Student: Which surface of the target, an exosome protein from Thermoprotei, does this minibinder cover?

Target: MAKIVSIEISAIRHMTEDEKKVEACINALLPPEEREKSKLIKTNTKGHYGNEITYMKLAEVSDPERVGSFILNNLDEYSKNIISMTAEQRIEGKKLYIRLHKHLLLDNKLVISDSDEAVRVAIKFTSEESLKKTLEELRKRR

Starting binder: SRRRRRRRRRRRRIKREFYRRMKRLIRRFKKVKRRFSRSKDPEEREILQMMLALLQDRMFDALLEFKMLMAEVQ

Backbone model:
Amino acid sequence: MAKIVSIEISAIRHMTEDEKKVEACINALLPPEEREKSKLIKTNTKGHYGNEITYMKLAEVSDPERVGSFILNNLDEYSKNIISMTAEQRIEGKKLYIRLHKHLLLDNKLVISDSDEAVRVAIKFTSEESLKKTLEELRKRR
Amino acid sequence: SRRRRRRRRRRRRIKREFYRRMKRLIRRFKKVKRRFSRSKDPEEREILQMMLALLQDRMFDALLEFKMLMAEVQ
């Protein structure tokens, strides 16, 4: 039984990056029917070193269960394994944090990222138990 | 005024949650770093380095979220 309460998807656009391209990376994580329902919030701010960035965030997803399931079901096998092996450091209470390769999202490939050029996903579950159960399901293959 | 008191309470809550989250992340970072300093297995060291990078990214995200929330309540 699905137990996702909310999803936040965010990315940082650096001033050398095409804004529409970063938007496309975020939209690649949404099923087509959710793309027109979601509102992308853009905020210009300064990064750690004072450089100009645009923070792009999708916070009020109308069907978080559908979006969360889409993301989790479309992760490649390598990414599922890495998330499982590093799970303790990706969890805070009821939230699971994952990072996905920006460039690979343009090719509709959901691959965990170890670089700073990533789209960030925070999935909030109804309980810590439902989060742990979902991670166990993620590890199991057929 | 009531509006002013609401903003002040919301600001305090945002700060409190940020400090609590950051303290937890720093504690986790230190724990993983100690494990890394003790590890001699190359494969374990690679995983621990990945965990350190993830925790640093989560600390950056927490700081950015804090900045955004504080800007909204002013």

Tutor: A face of strands, bordered by loops and a helical stretch. Structures and binding changes alike are computed, not measured. Each trial mutates the template, the best binder so far.

Student: What does p.Arg21Ala do in the first helix?

Tutor: The starting binder has no reliable pose, so Arg21 has no assignable partners. Predicted affinity falls. Docking remains uncertain, leaving no contacts to explain why.

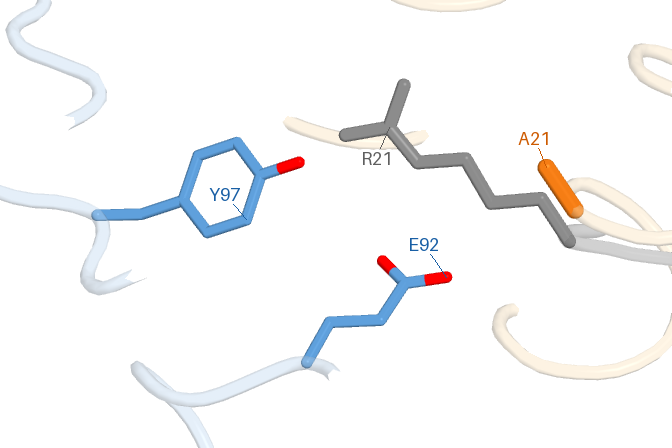
p.Arg21Ala near target Glu92 and Tyr97, with the old side chain gray, the new orange and target residues blue. The close-ups each come from a single predicted structure, whose polar contacts are dashed; some don't hold up in repeat predictions, and the text doesn't count them.

Student: And p.Arg28His + p.Arg58Gln + p.Phe60Tyr, across both helices?

Tutor: Their original contacts are also unknown. The combination is predicted to be harmful, and no settled pose emerges to show why.

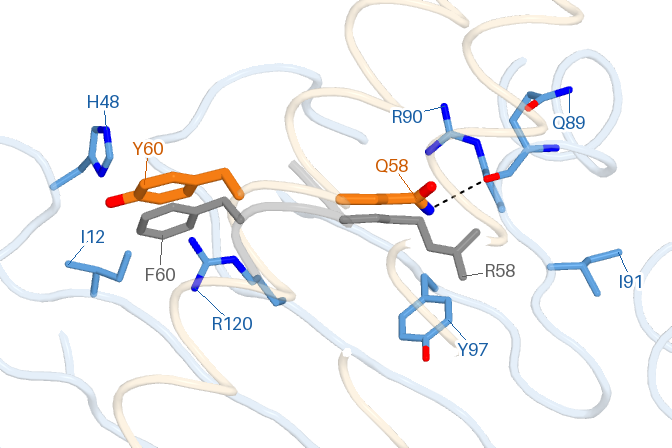
p.Arg58Gln and p.Phe60Tyr with target His48, Gln89 and Tyr97.

Student: What about p.Leu54Val, in the second helix?

Tutor: Leu54 likewise has no defined partners. Predicted affinity rises, making this the template. A credible pose appears, with Val54 against target Gln89 and Arg90; perhaps the shorter side chain lets the helices approach.

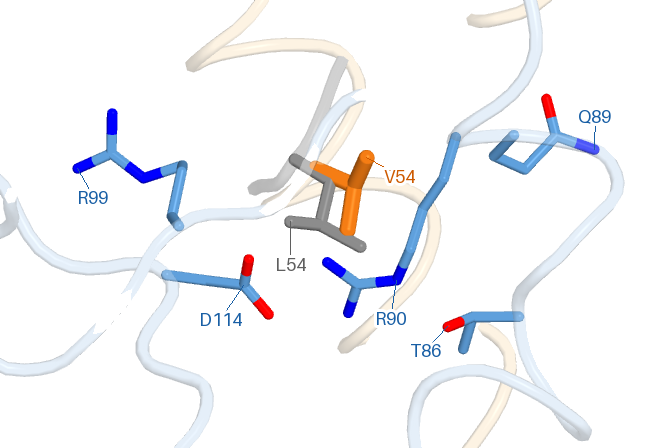
p.Leu54Val with target Thr86, Gln89 and Arg90.

Student: And p.Ala71Val, near that helix's end?

Tutor: Ala71 makes no lasting target contact. Predicted affinity increases greatly, and valine is carried forward. It only grazes target Thr43, while binder Arg21 gains packing on target Tyr97 and some other contacts disappear. A shift in seating may contribute, but the contacts hardly explain so large a gain.

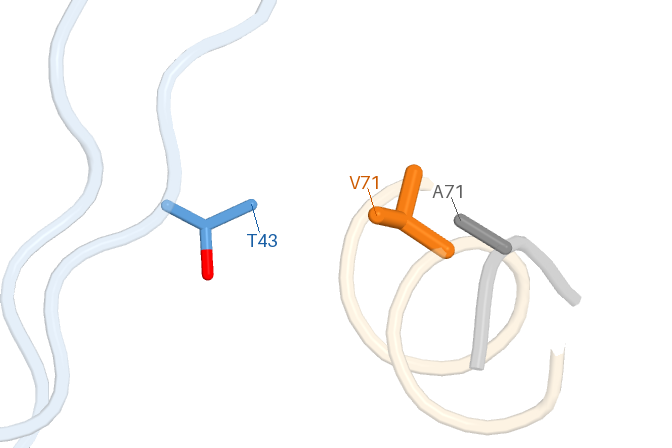
p.Ala71Val beside target Thr43.

Student: How does p.Asp61Gln fare?

Tutor: Asp61 forms salt bridges with target Arg99 and Arg120. The mutation is predicted to be harmless, with no gain, so the template stays. Gln61 hydrogen-bonds to target Tyr55 and binder Asp57 pairs with target Arg120, possibly compensating.

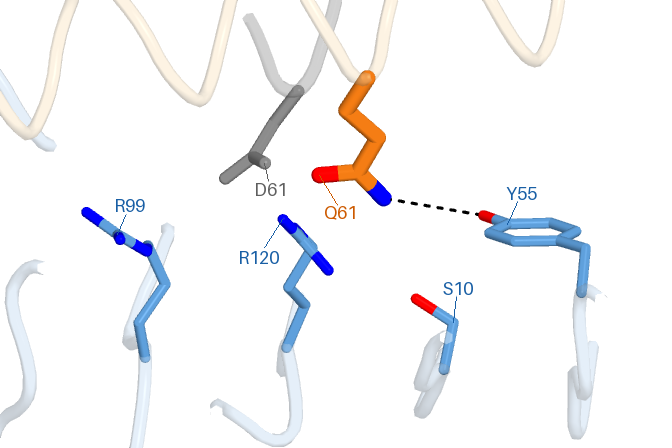
p.Asp61Gln among target Tyr55, Arg99 and Arg120.

Student: And p.Lys67Arg?

Tutor: Lys67 brushes target His48. Predicted affinity holds steady, and lysine stays. Arginine hydrogen-bonds to the backbone of target Lys46, apparently adding little.

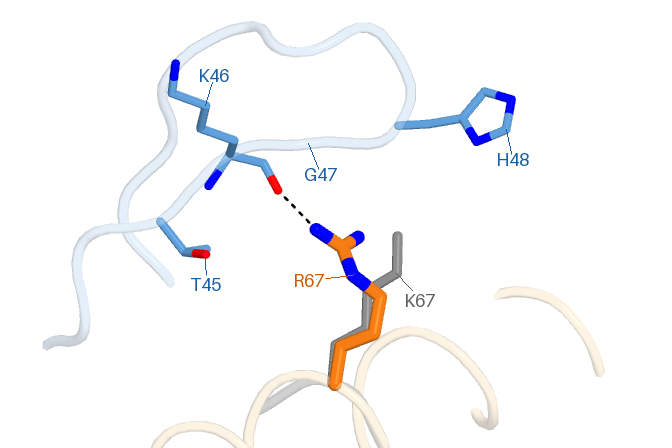
p.Lys67Arg near target Lys46 and His48.

Student: What happens with p.Glu65Gln?

Tutor: Glu65 sits near a like charge, target Glu8. Neutralizing it is expected to reduce affinity. Gln65 only skims target Glu8 and Tyr55, and binder Asp61 loses its bridge to target Arg99, which may outweigh any relief from repulsion.

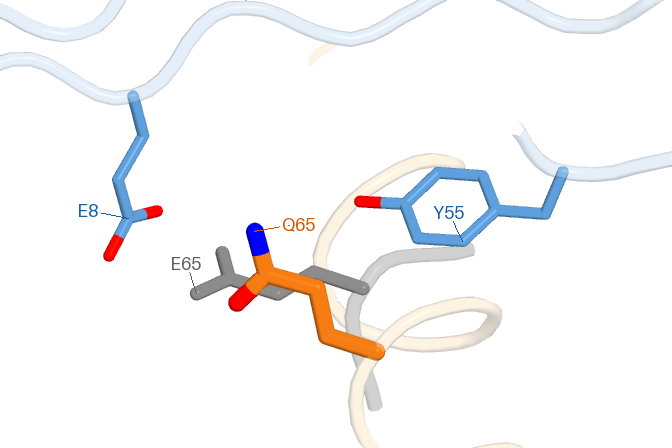
p.Glu65Gln with target Glu8 and Tyr55.

Student: And p.Asp61Glu?

Tutor: Asp61 still bridges the two target arginines. Predicted affinity is about unchanged, so aspartate remains. The longer Glu61 trades those bridges for hydrogen bonds to target Ser10 and Tyr55, seemingly an even exchange.

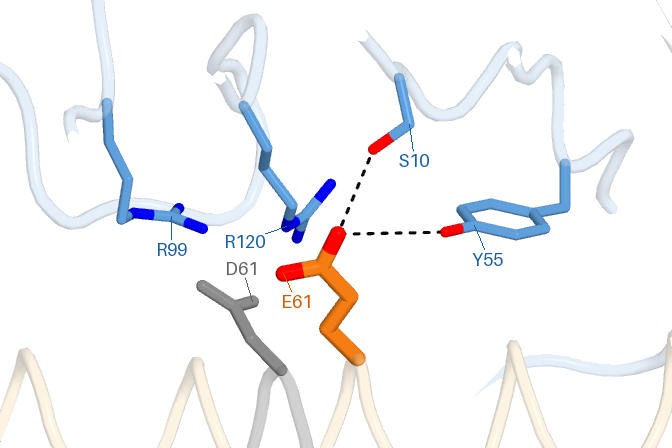
p.Asp61Glu with target Ser10, Tyr55, Arg99 and Arg120.

Student: What about p.Arg21Thr + p.Met51Gln + p.Met68Ala?

Tutor: Arg21 bonds with target Glu92 and Tyr97, Met51 rests on target Gln89, and Met68 on target Thr45 and Tyr55. Predicted affinity falls sharply, and the pose becomes unreliable. Losing arginine's reach and charge could matter, but no mutation is isolated.

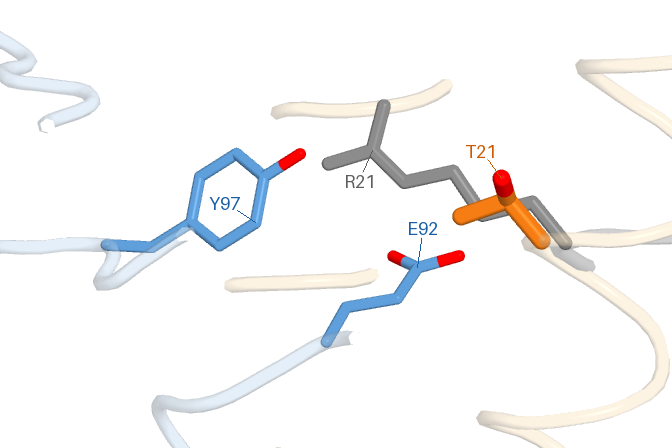
p.Arg21Thr laid onto the template's pose, near target Glu92 and Tyr97.

Student: And p.Arg28Leu + p.Met51Leu + p.Leu69Ile?

Tutor: Arg28 hydrogen-bonds to the target backbone at Glu88 and Ile91, Met51 meets target Gln89, and Leu69 has no stable partner. This set is expected to hurt badly. Leu51 packs against target Thr86 and Gln89, but Leu28 and Ile69 hold nothing. The lost backbone bonds, which leucine's side chain cannot make, are a plausible cause.

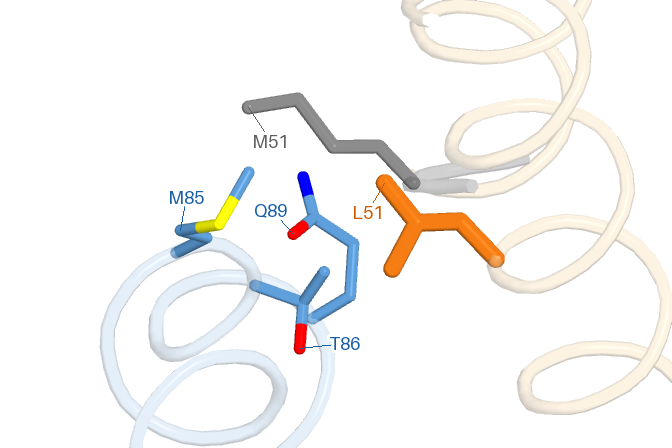
p.Met51Leu with target Met85, Thr86 and Gln89.

Student: How about p.Arg21Thr + p.Met50Tyr + p.Leu64Asp?

Tutor: Arg21 holds target Glu92 and Tyr97, Met50 grazes the target's helical stretch, and Leu64 lies on target Ile12 and Tyr55. Predicted affinity decreases. Tyr50 packs on target Ile82 and Thr86, but Thr21 loses contact and Asp64 retains only target Ile12. Every variant lacking Arg21 has fared worse, suggesting it matters.

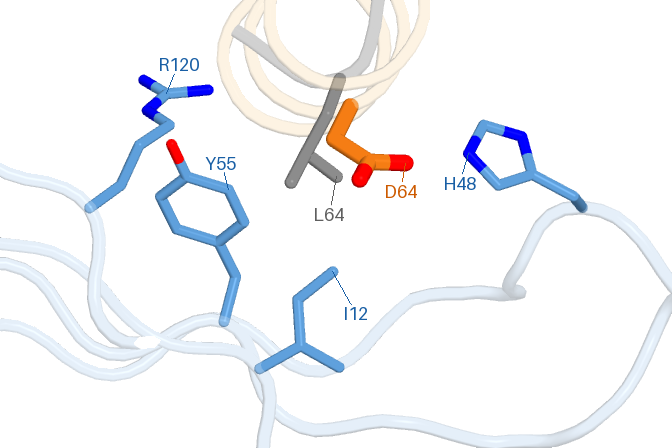
p.Leu64Asp near target Ile12 and Tyr55.

Student: And p.Arg58Asp alone?

Tutor: Arg58 bonds to target Gln89's backbone, pairs with target Glu92 and lies against target Tyr97. The mutation is predicted to be very harmful, with no dependable pose left. Aspartate probably cannot span these partners and would repel the glutamate.

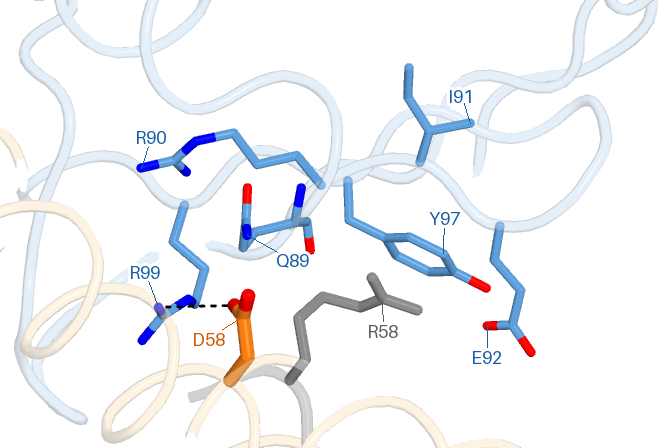
p.Arg58Asp with target Gln89, Glu92 and Tyr97.

Student: What does p.Asp57Glu do?

Tutor: Asp57 forms a salt bridge with target Arg99. Predicted affinity hardly moves, and the template stands. Glu57 keeps the bridge and also reaches target Asp114 and Ser115, to no evident benefit.

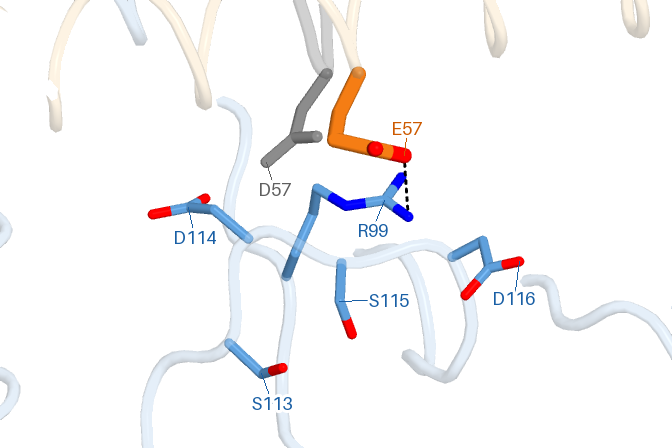
p.Asp57Glu with target Arg99, Asp114 and Ser115.

Student: And p.Arg24Lys + p.Arg58Tyr + p.Leu64Lys?

Tutor: Both arginines pair with target Glu92, while Leu64 covers target Ile12 and Tyr55. Predicted affinity falls steeply, and docking turns uncertain. That fits a need for Arg58, though the other mutations may contribute.

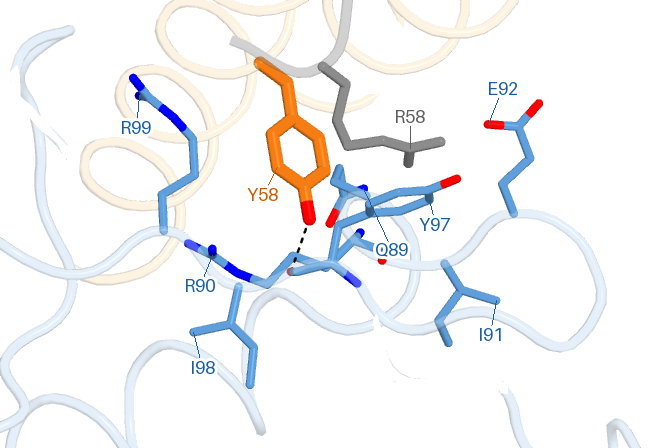
p.Arg58Tyr with target Gln89, Glu92 and Tyr97.

Student: What about p.Met68Ala by itself?

Tutor: Met68 packs on target Thr45 and Tyr55. Trimming it is expected to enhance affinity, and this becomes the template. Ala68 keeps target Tyr55, while binder Val71 packs on target Thr43 and binder Glu72 hydrogen-bonds to it. Less bulk probably lets the helix settle closer, a benefit the earlier combination may have masked.

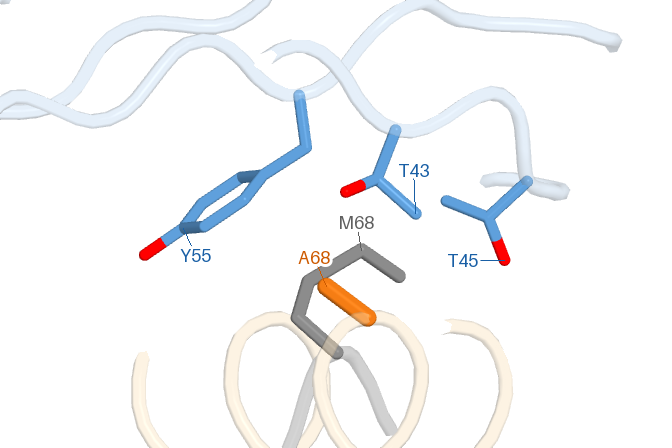
p.Met68Ala with target Thr43, Thr45 and Tyr55.

Student: And p.Phe60Tyr on its own?

Tutor: Phe60 leans on target His48. The mutation is predicted to be neutral, so phenylalanine stays. Tyr60 adds a hydrogen bond to target Asp116, perhaps merely replacing bonds to water.

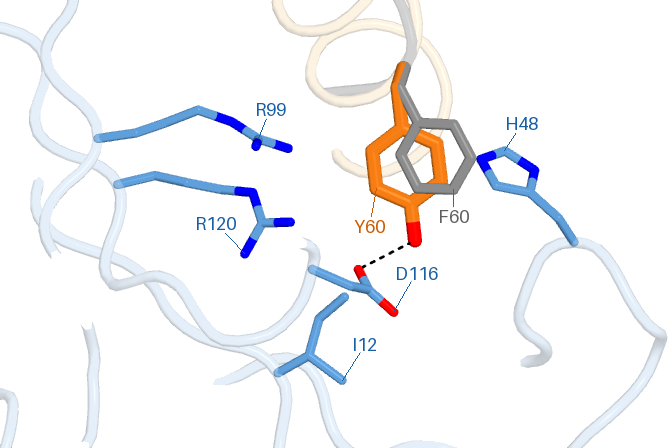
p.Phe60Tyr with target His48 and Asp116.

Student: How does p.Arg24Ser + p.Asp57Ala + p.Leu64Glu fare?

Tutor: Arg24 pairs with target Glu92, Asp57 with target Arg99, and Leu64 touches target Ile12 and Tyr55. Together they are expected to help, and all are kept. Ser24 loses contact, but binder Arg20 takes up target Glu92. Ala57 still packs on target Arg99 and Asp114, while Glu64 and binder Phe60 meet target Ile12. This rearrangement may explain the gain, but no single mutation can be credited.

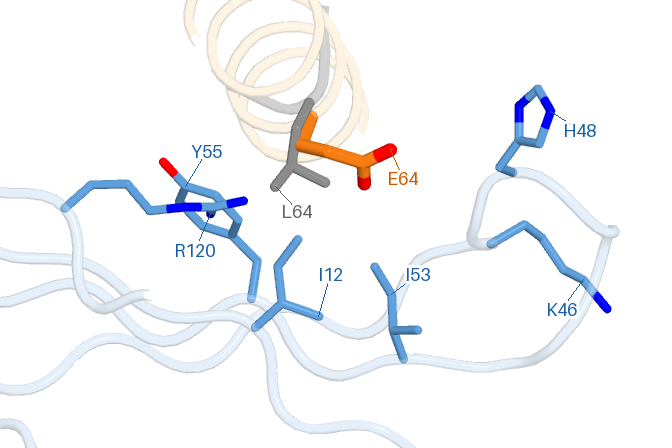
p.Leu64Glu near target Ile12, Tyr55 and Arg120.

Student: Which design is best overall?

Tutor: The one carrying p.Arg24Ser + p.Leu54Val + p.Asp57Ala + p.Leu64Glu + p.Met68Ala + p.Ala71Val. Its interface is confidently modelled, and its predicted affinity far exceeds the start's.

Final binder: SRRRRRRRRRRRRIKREFYRRMKSLIRRFKKVKRRFSRSKDPEEREILQMMLAVLQARMFDALEEFKALMVEVQ

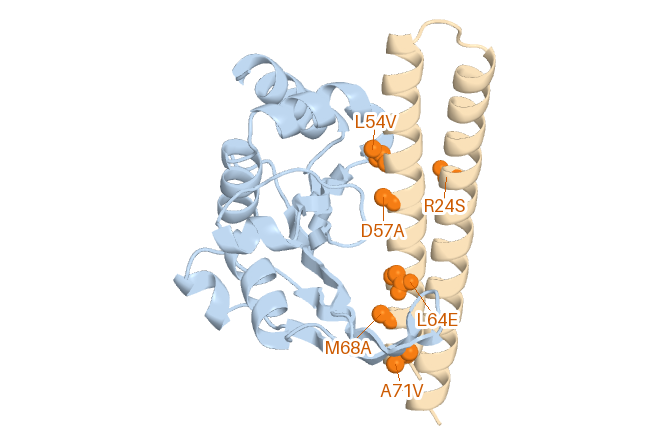
The final complex, target pale blue and binder pale orange, with mutated side chains as orange spheres.

Student: So what does this target want?

Tutor: The predictions favor arginines at binder positions 21, 28 and 58, reaching target Glu92, Tyr97 and the nearby backbone. The evidence is direct for 21 and 58, but comes only from combinations for 28. They also favor compact nonpolar side chains along the second helix: Val54 against the target's helical stretch, with Ala68 and Val71 over its strands. Binder position 61, facing target Arg99 and Arg120, accepts aspartate, glutamate or glutamine, and position 60 takes phenylalanine or tyrosine. The models argue against stripping those key arginines, especially reversing the charge at 58, against extra bulk at 54 or 68, and against replacing binder Glu65 with glutamine just because it neighbors a like charge.